# Nanobody variants against a chromosome segregation ATPase

The target is a chromosome segregation ATPase from Spongiibacteraceae, possibly a single domain of it.

Target sequence: MMSTKQNFNDMIEKLREQRDDINVKIHLANMEVRDEWQELEQKWGQLVDKTKHLNKEVEPTVESVHAAISLLGEEIKEGYCKVKRAL

Starting nanobody, numbered sequentially rather than by an antibody scheme: DVQLVESGGGLVQPGGSLRLSCAASGFTFSRSVMGWFRQAPGKEREFIGAIGLYSGITWYAYSEKGRFTISRDNSKNTLYLQMNSLRPEDTAVYYCAALDLRTYGSGYYNYWGQGTLVTVSS

Here is the predicted structure of the unmutated complex.
Amino acid sequence: MMSTKQNFNDMIEKLREQRDDINVKIHLANMEVRDEWQELEQKWGQLVDKTKHLNKEVEPTVESVHAAISLLGEEIKEGYCKVKRAL
Amino acid sequence: DVQLVESGGGLVQPGGSLRLSCAASGFTFSRSVMGWFRQAPGKEREFIGAIGLYSGITWYAYSEKGRFTISRDNSKNTLYLQMNSLRPEDTAVYYCAALDLRTYGSGYYNYWGQGTLVTVSS
């Protein structure tokens, strides 16, 4: 069974891959898509920052913290899919 | 000033339903992860579930068996908890909470309401 820390690392790497793909083309997008991208970049920064603290701890935190981080990750994932389709 | 105010609690018979509301002000509600918690007398606070920012994606605690539904209305700055098939063990004070993404520390939820009492009794 994979640990909670391993699941967050896997989520981060999958999102980073999508983020890198979008970064290659985002400068060609119209203004509406680029504005949405800027909001996603802010959420991405917050996700990375929050998971950095979890990765430094010995034990995973309570379920409510896992839920909050997972929900942020899901919102970024959906946002990346929307932006990618508009490119 | 951040405020979270729960309402809708009360006395209900087993098997009944209640809808709790949480009115929010003083922060950007549409950019906050919101959660529901409860605390029965003499017990630790229990996580019920949370709801994401703009997609409405929800996360329910592993102990939750599908009787509760979390929703939000960003136009009214209001969080909801629909509770169905209520049982005496659901008796507790119910709290809503908001995640402040700019704050470090344990817990991750910085803003809490005062709670609303739900009593399930025949």

All structures and binding outcomes here are computed predictions, not measurements.

## 1. Trp59Lys

The binder's Trp59, in CDR2, rests against target Ala67 and Ser70. Applied to the starting design, Trp59Lys is predicted to be binding-neutral, so the start remains the running best. Lysine lies against target Ala67 and Leu71, while binder Ile57 loses target Glu74. The long aliphatic stem of lysine may stand in for the ring.

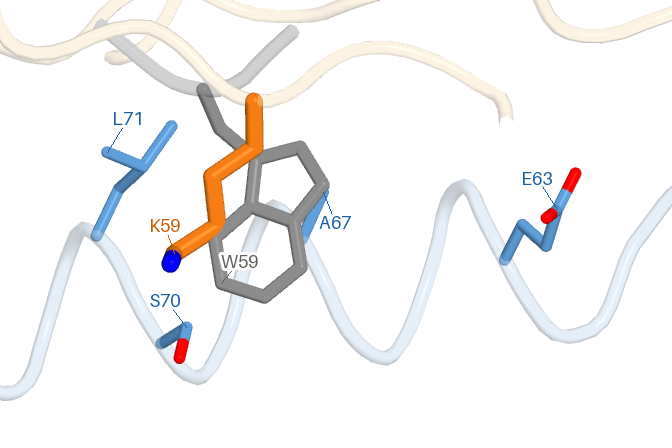
Trp59Lys, with the old side chain gray, the new one orange, and target Glu63, Ala67, Ser70 and Leu71 blue. Here and below, any dashes link polar atoms that lie close in one sampled model; some don't hold up in repeat predictions, and the text doesn't count them.

## 2. Tyr108Ser

In CDR3, Tyr108 hydrogen-bonds to the backbone of target Lys50 and packs against Lys50 and Val65. According to the structural model, Tyr108Ser decreases binding, and tyrosine stays. The variant cannot be placed reliably, but serine is probably too short to span the same surface.

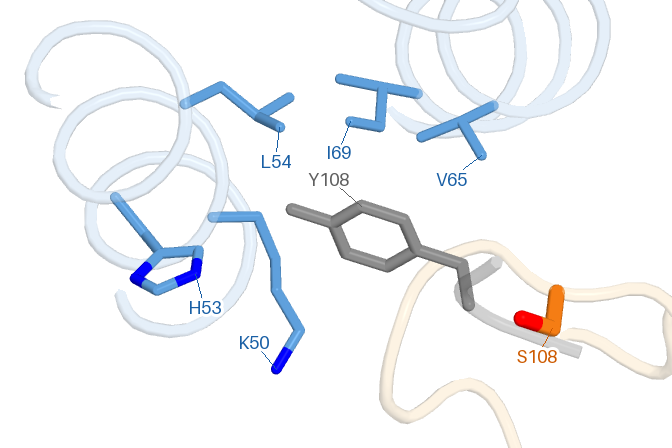
Tyr108Ser near target Lys50, Leu54, Val65 and Ile69.

## 3. Trp59Phe

This substitution shrinks the binder ring that covers target Ala67 and Ser70. Trp59Phe is predicted to render the binder neither more nor less potent, and is not kept. Phenylalanine meets target His66 and Ala67, suggesting that the indole itself is dispensable.

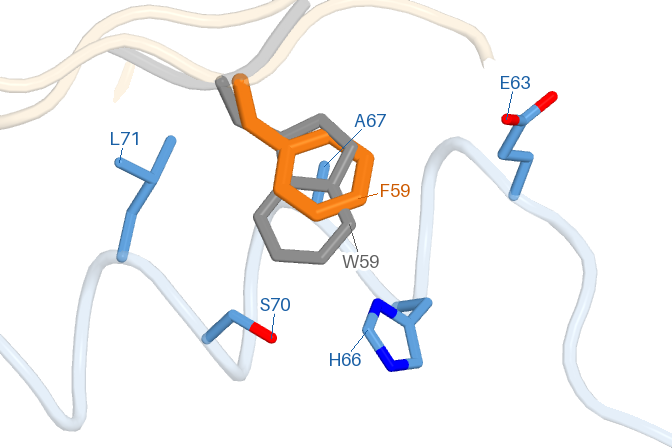
Trp59Phe beside target His66, Ala67 and Ser70.

## 4. Tyr54Asn/Ile57Ala/Leu101Tyr/Tyr104His

In CDR2, Tyr54 grazes target Glu78 and Lys82, and Ile57 packs against target Leu71 and Glu74. In CDR3, Leu101 brushes target Gln46 and Lys50, and Tyr104 packs and hydrogen-bonds with target Asp49. Applied to the running best, the four substitutions favor predicted binding, and all are carried forward.

Asn54 hydrogen-bonds to target Glu75 through both backbone and side chain, and Tyr101 lies against target Lys43 and Leu72. Ala57 retains little contact, His104 has no steady partner, and binder Tyr108 lets go of target Lys50. The gains presumably outweigh these losses, though no single substitution can be credited.

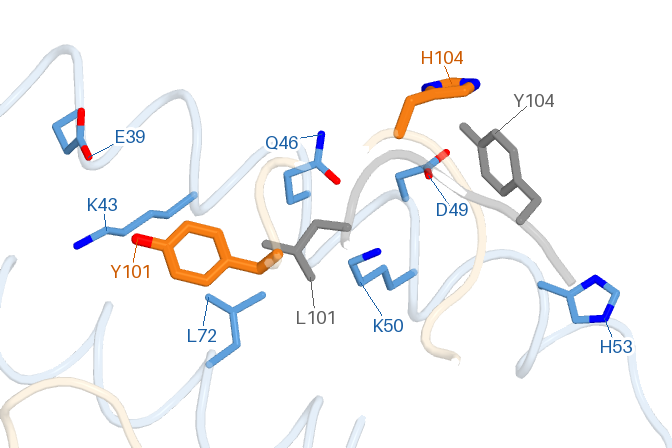
Leu101Tyr/Tyr104His with target Lys43, Gln46, Asp49, Lys50 and Leu72.

## 5. Tyr109Ala

Tyr109 of CDR3 sits on target Ser64 and Ala68 and hydrogen-bonds to the Ser64 backbone. In the model, Tyr109Ala greatly decreases binding, and it is discarded. No dependable pose emerges. Small target side chains likely leave room for a ring to lie close to the helix, a space alanine cannot fill.

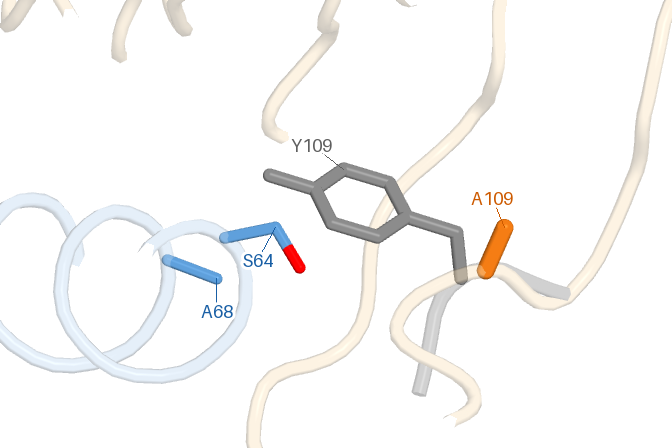
Tyr109Ala laid onto the earlier design's pose, with target Ser64 and Ala68.

## 6. Gly107Asp

Gly107 of CDR3 only skims target Lys50 and Val65. Gly107Asp is predicted to make the binder more potent, and joins the running best. Aspartate has no lasting target contact, but its neighbor Tyr108 regains its packing and hydrogen bond with target Lys50 and also reaches Leu54. The benefit may therefore be indirect, through the shape of the loop.

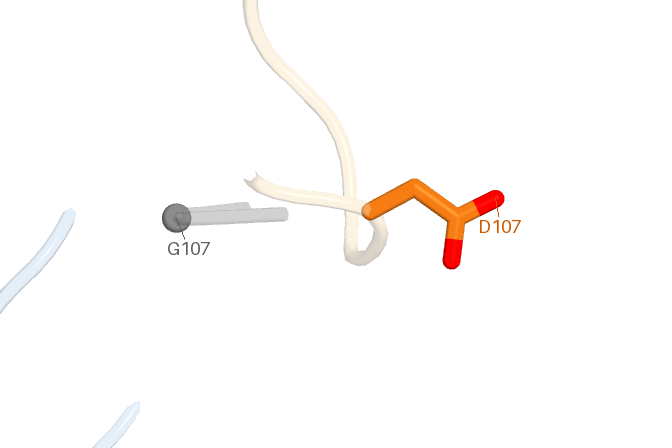
Gly107Asp, with the old binder laid onto the new pose.

## 7. Leu53Ser/Leu99Glu/Tyr101Arg/Tyr109Gln

Leu53 of CDR2 leans on target Glu75. In CDR3, Leu99 grazes target Lys50 and Ala68, Tyr101 covers target Lys43 and Leu72, and Tyr109 holds target Ser64 and Ala68. Applied to the running best, this set strongly disfavors predicted binding and is dropped.

There is no reliable pose to interpret. Exchanging leucines and rings for polar groups probably strips away nonpolar packing, but the individual effects cannot be separated.

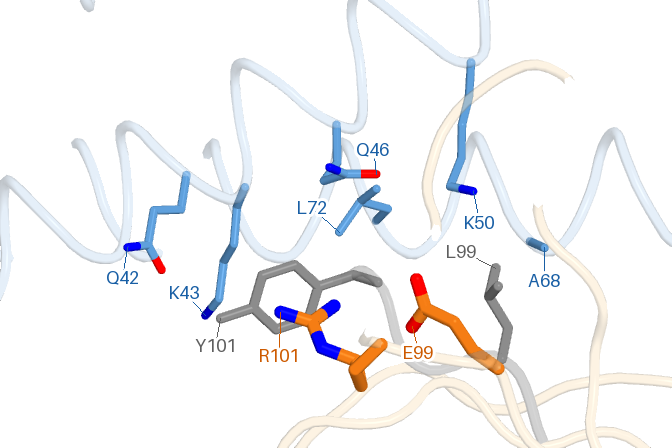
Leu99Glu/Tyr101Arg laid onto the earlier design's pose, with target Lys43, Lys50, Ala68 and Leu72.

## 8. Trp59Asn

In the running best, Trp59 spans target His66, Ala67, Ser70 and Leu71. According to the structural model, Trp59Asn decreases binding, so tryptophan stays. Asparagine keeps target Ala67 and Leu71 and hydrogen-bonds to the Ala67 backbone, while binder Tyr108 loses its bond to target Lys50. Since lysine and phenylalanine are tolerated in the starting design, this position seems to need nonpolar surface, whether chain or ring.

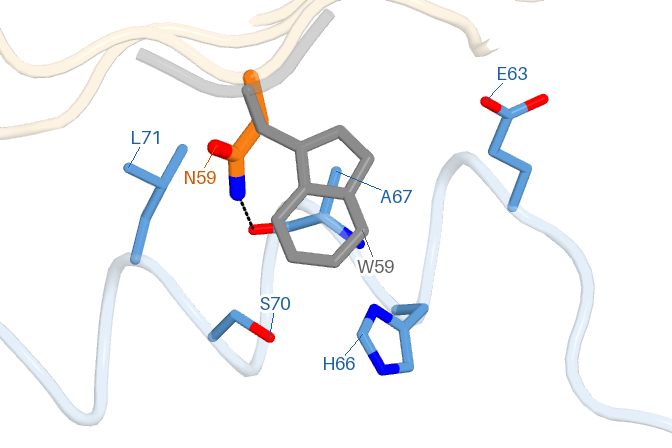
Trp59Asn among target His66, Ala67, Ser70 and Leu71.

## 9. Leu53Gly

This substitution removes the CDR2 side chain resting on target Glu75. Leu53Gly renders the binder more potent in the prediction, and is carried forward.

The Gly53 backbone now hydrogen-bonds to target Glu75, and binder Ser55 and Ala57 settle against target Glu74. Binder Trp59 trades target Ser70 for Glu63, Val33 loses target Ala68, and Tyr108 loses its bond to target Lys50. Removing bulk plausibly lets the loop bring its backbone amides up to the carboxylate.

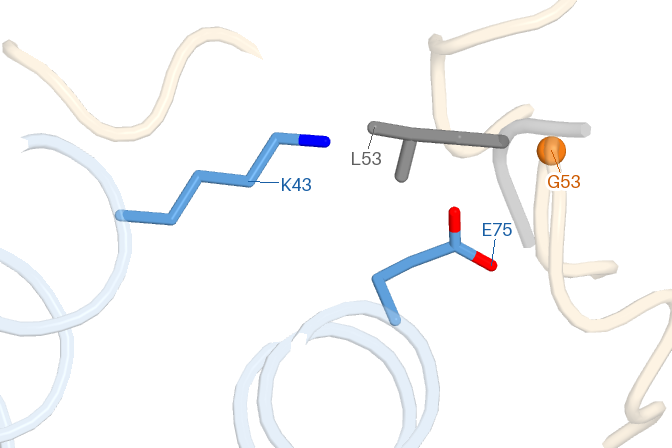
Leu53Gly with target Lys43 and Glu75.

## 10. Val33Asn

Val33 of CDR1 packs against target Leu71 and Glu75. Applied to the running best, Val33Asn favors computed binding and is kept. Asparagine makes only glancing contact with target Leu71, Leu72 and Glu75, and binder Trp59 loses Leu71. These contacts do not explain the gain.

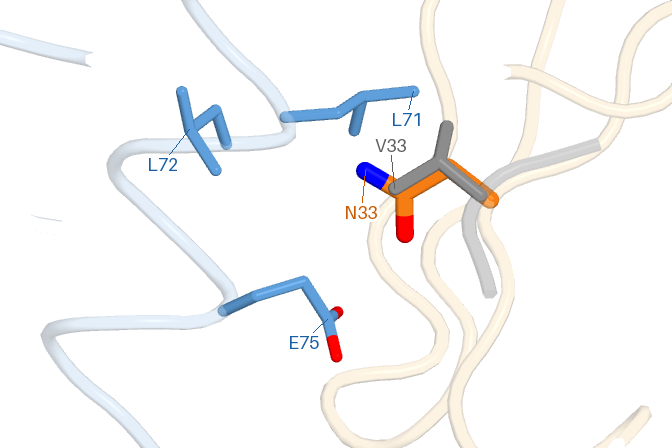
Val33Asn facing target Leu71, Leu72 and Glu75.

## 11. Tyr109Asn

Here a short amide replaces the binder ring that lies on target Ser64 and Ala68 and bonds to the Ser64 backbone. The model indicates that Tyr109Asn sharply decreases binding, and tyrosine is retained. The variant has no trustworthy pose. As alanine fares similarly, hydrogen-bonding capacity seems of little use without the ring's reach and surface.

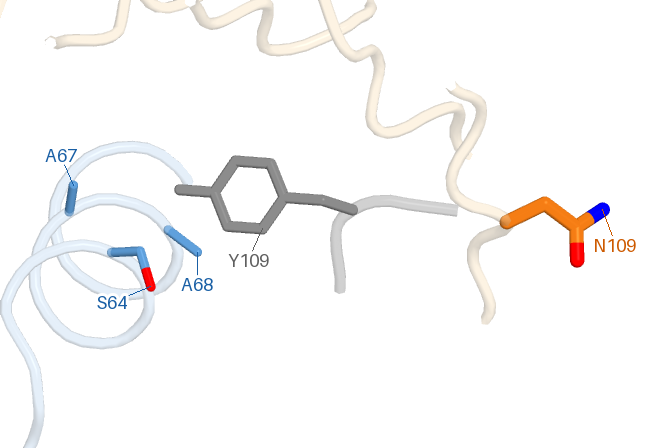
Tyr109Asn laid onto the earlier design's pose, with target Ser64, Ala67 and Ala68.

## 12. Tyr101Phe

Binder Tyr101 now packs against target Gln46, Ala68 and Leu72. Its hydroxyl bonds to the Ala68 backbone, and its own backbone to target Lys50. Tyr101Phe is expected to render the binder less potent, and is not adopted.

Phenylalanine preserves the packing but loses both hydrogen bonds, while binder Tyr108 picks up target Val65. Only the hydroxyl is removed, so it likely helps fix the ring and loop in place.

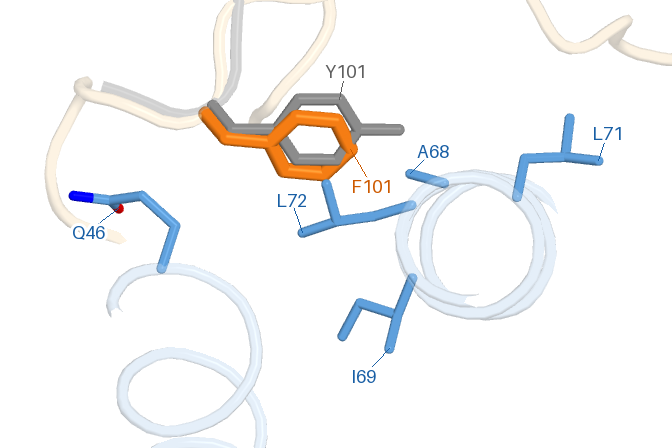
Tyr101Phe amid target Gln46, Ala68 and Leu72.

## 13. Arg102Asn

Arg102 of CDR3 has only slight contact with target Gln46. Applied to the running best, Arg102Asn is binding-neutral in the prediction, so arginine stays. Asparagine hydrogen-bonds to Gln46, but this may merely replace bonds that both amides would make with water.

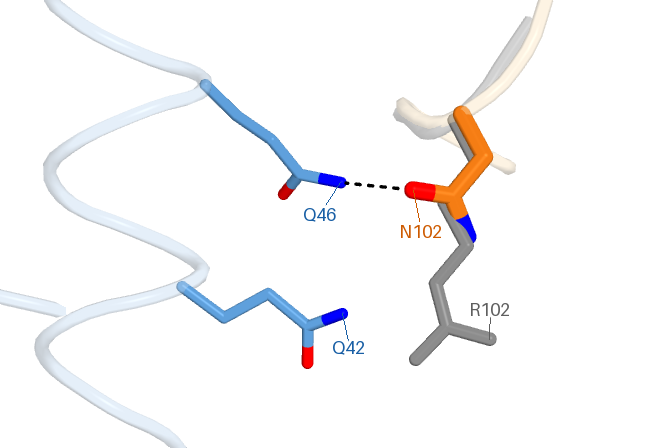
Arg102Asn near target Gln42 and Gln46.

## 14. Thr103Gln

Thr103 of CDR3 uses its backbone to hydrogen-bond to target Lys50. According to the structural model, Thr103Gln leaves binding essentially unaffected, and is not kept. Glutamine makes the same bond, which presumably depends little on which of these side chains is attached.

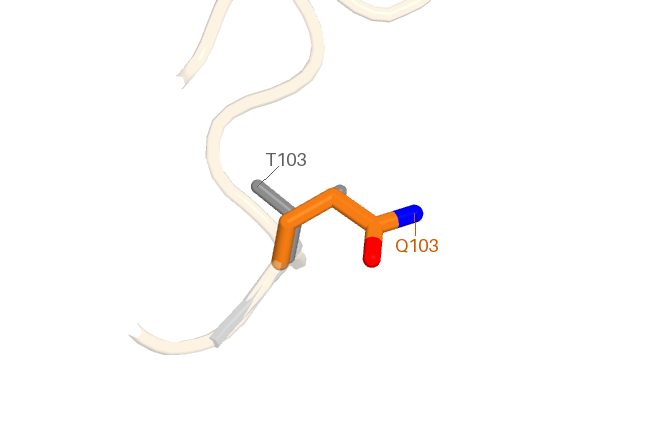
Thr103Gln in close-up.

## 15. Arg102Val

A short, branched side chain replaces the binder arginine that brushes target Gln46. Arg102Val leaves predicted potency about the same, and the running best is unchanged. Valine also just skims Gln46, and binder Tyr108 gains target Val65. With charged, polar and nonpolar residues faring alike, this side chain appears peripheral.

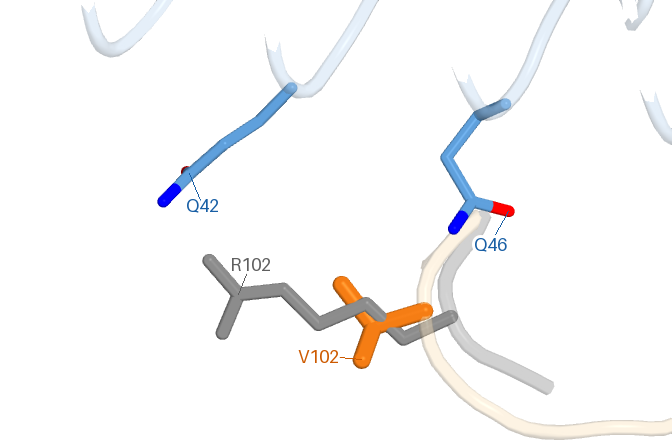
Arg102Val near target Gln42 and Gln46.

## 16. Tyr101Val

This substitution removes the binder ring lodged among target Gln46, Ala68 and Leu72, along with its hydroxyl. Applied to the running best, Tyr101Val strongly disfavors modelled binding and is rejected.

Valine reaches only target Gln46, by packing and a backbone hydrogen bond. Binder Leu99 loses target Ala68 and Tyr109 loses target Ser64, despite new contacts with target Glu39, Lys50 and Leu71 elsewhere. The penalty exceeds that of phenylalanine, suggesting that the ring also helps seat the rest of CDR3.

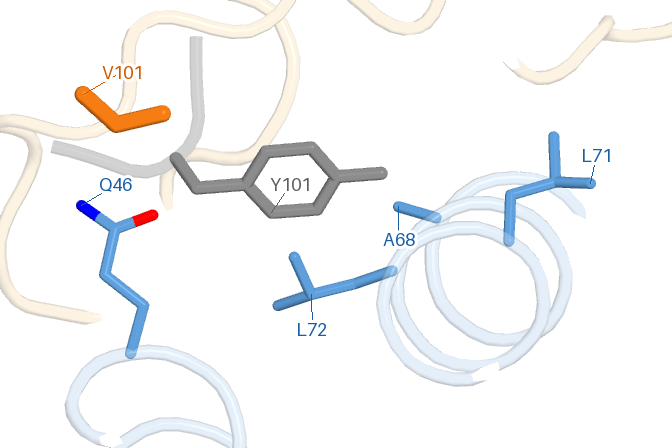
Tyr101Val with target Gln46, Ala68, Leu71 and Leu72.

## 17. Gly52Asn

Gly52 of CDR2 lies just within reach of target Leu71 and Glu75. In the structural model, Gly52Asn decreases binding, so glycine stays.

Asparagine adds no contact of its own. Binder Asn33 gains target Leu71, but Gly53 and Asn54 lose their backbone bonds to target Glu75, and binder Arg31 loses its salt bridge to target Glu36. A side chain here probably distorts the loop around Glu75.

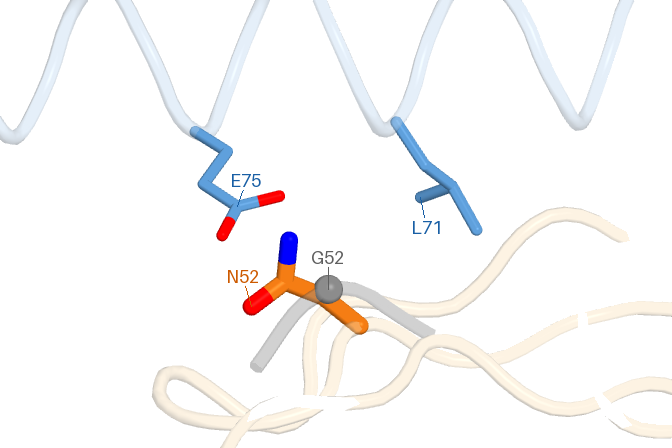
Gly52Asn beside target Leu71 and Glu75.

## 18. Asn33Ser/Gly53Pro/Asn54Tyr/Thr103Asp

Binder Asn33 grazes target Leu71, Leu72 and Glu75. The backbones of Gly53 and Asn54 bond to target Glu75, and that of Thr103 to target Lys50. Together, the substitutions are predicted to render the binder less potent, and none is kept.

Ser33 packs against target Leu71 and bonds to Glu75. Pro53 and Tyr54 rest on Glu75, with the tyrosine also reaching target Glu78, but binder positions 53 to 55 lose their hydrogen bonds to Glu75. Asp103 loses the bond to Lys50. Proline lacks an amide hydrogen to donate, which may contribute, although this variant does not isolate it.

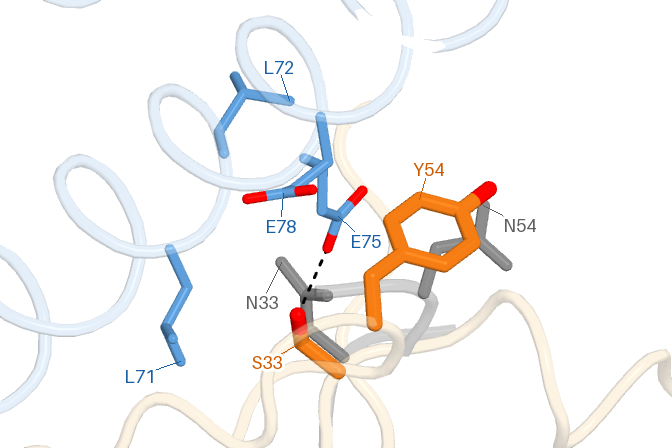
Asn33Ser/Asn54Tyr with target Leu71, Leu72, Glu75 and Glu78.

## The overall best design

Variant 10 is the overall best, with far stronger predicted binding than the start and a confidently modelled interface. It carries Val33Asn/Leu53Gly/Tyr54Asn/Ile57Ala/Leu101Tyr/Tyr104His/Gly107Asp.

Final sequence: DVQLVESGGGLVQPGGSLRLSCAASGFTFSRSNMGWFRQAPGKEREFIGAIGGNSGATWYAYSEKGRFTISRDNSKNTLYLQMNSLRPEDTAVYYCAALDYRTHGSDYYNYWGQGTLVTVSS

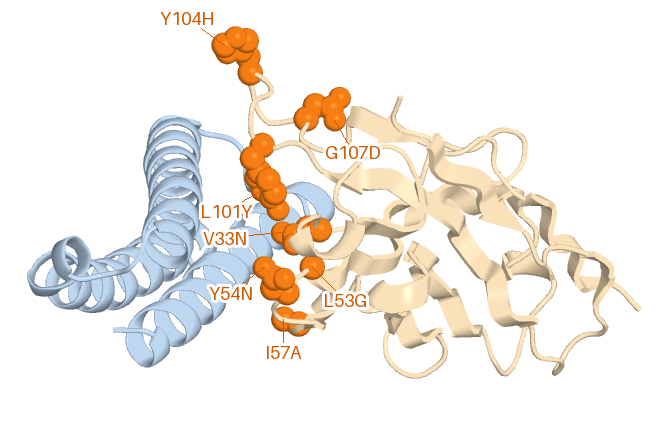
The final complex, with the target pale blue, the binder pale orange, and side chains that differ from the start as orange spheres.

## What this target wants from a binder

The predictions favor tyrosines at binder positions 101, 108 and 109, lying against the target helices around Lys50, Ser64, Ala68 and Leu72. At 101, both ring and hydroxyl count. In CDR2 they favor glycines at 52 and 53, which appear to let the backbone of residues 53 to 55 hydrogen-bond to target Glu75. Binder Asn33 and Asp107 are also preferred, despite little direct contact.

Binder position 59 accepts a ring or a long chain, 102 is permissive, and 103 takes threonine or glutamine. Binder Arg31 pairs with target Glu36 and Glu39, and framework Phe37, Phe47 and Tyr62 meet the target around Glu63 and Ser64, though no variant tests them.

The predictions argue against replacing the CDR3 tyrosines at 101, 108 and 109 with small side chains, placing a short polar residue at 59, or crowding the loop that holds target Glu75.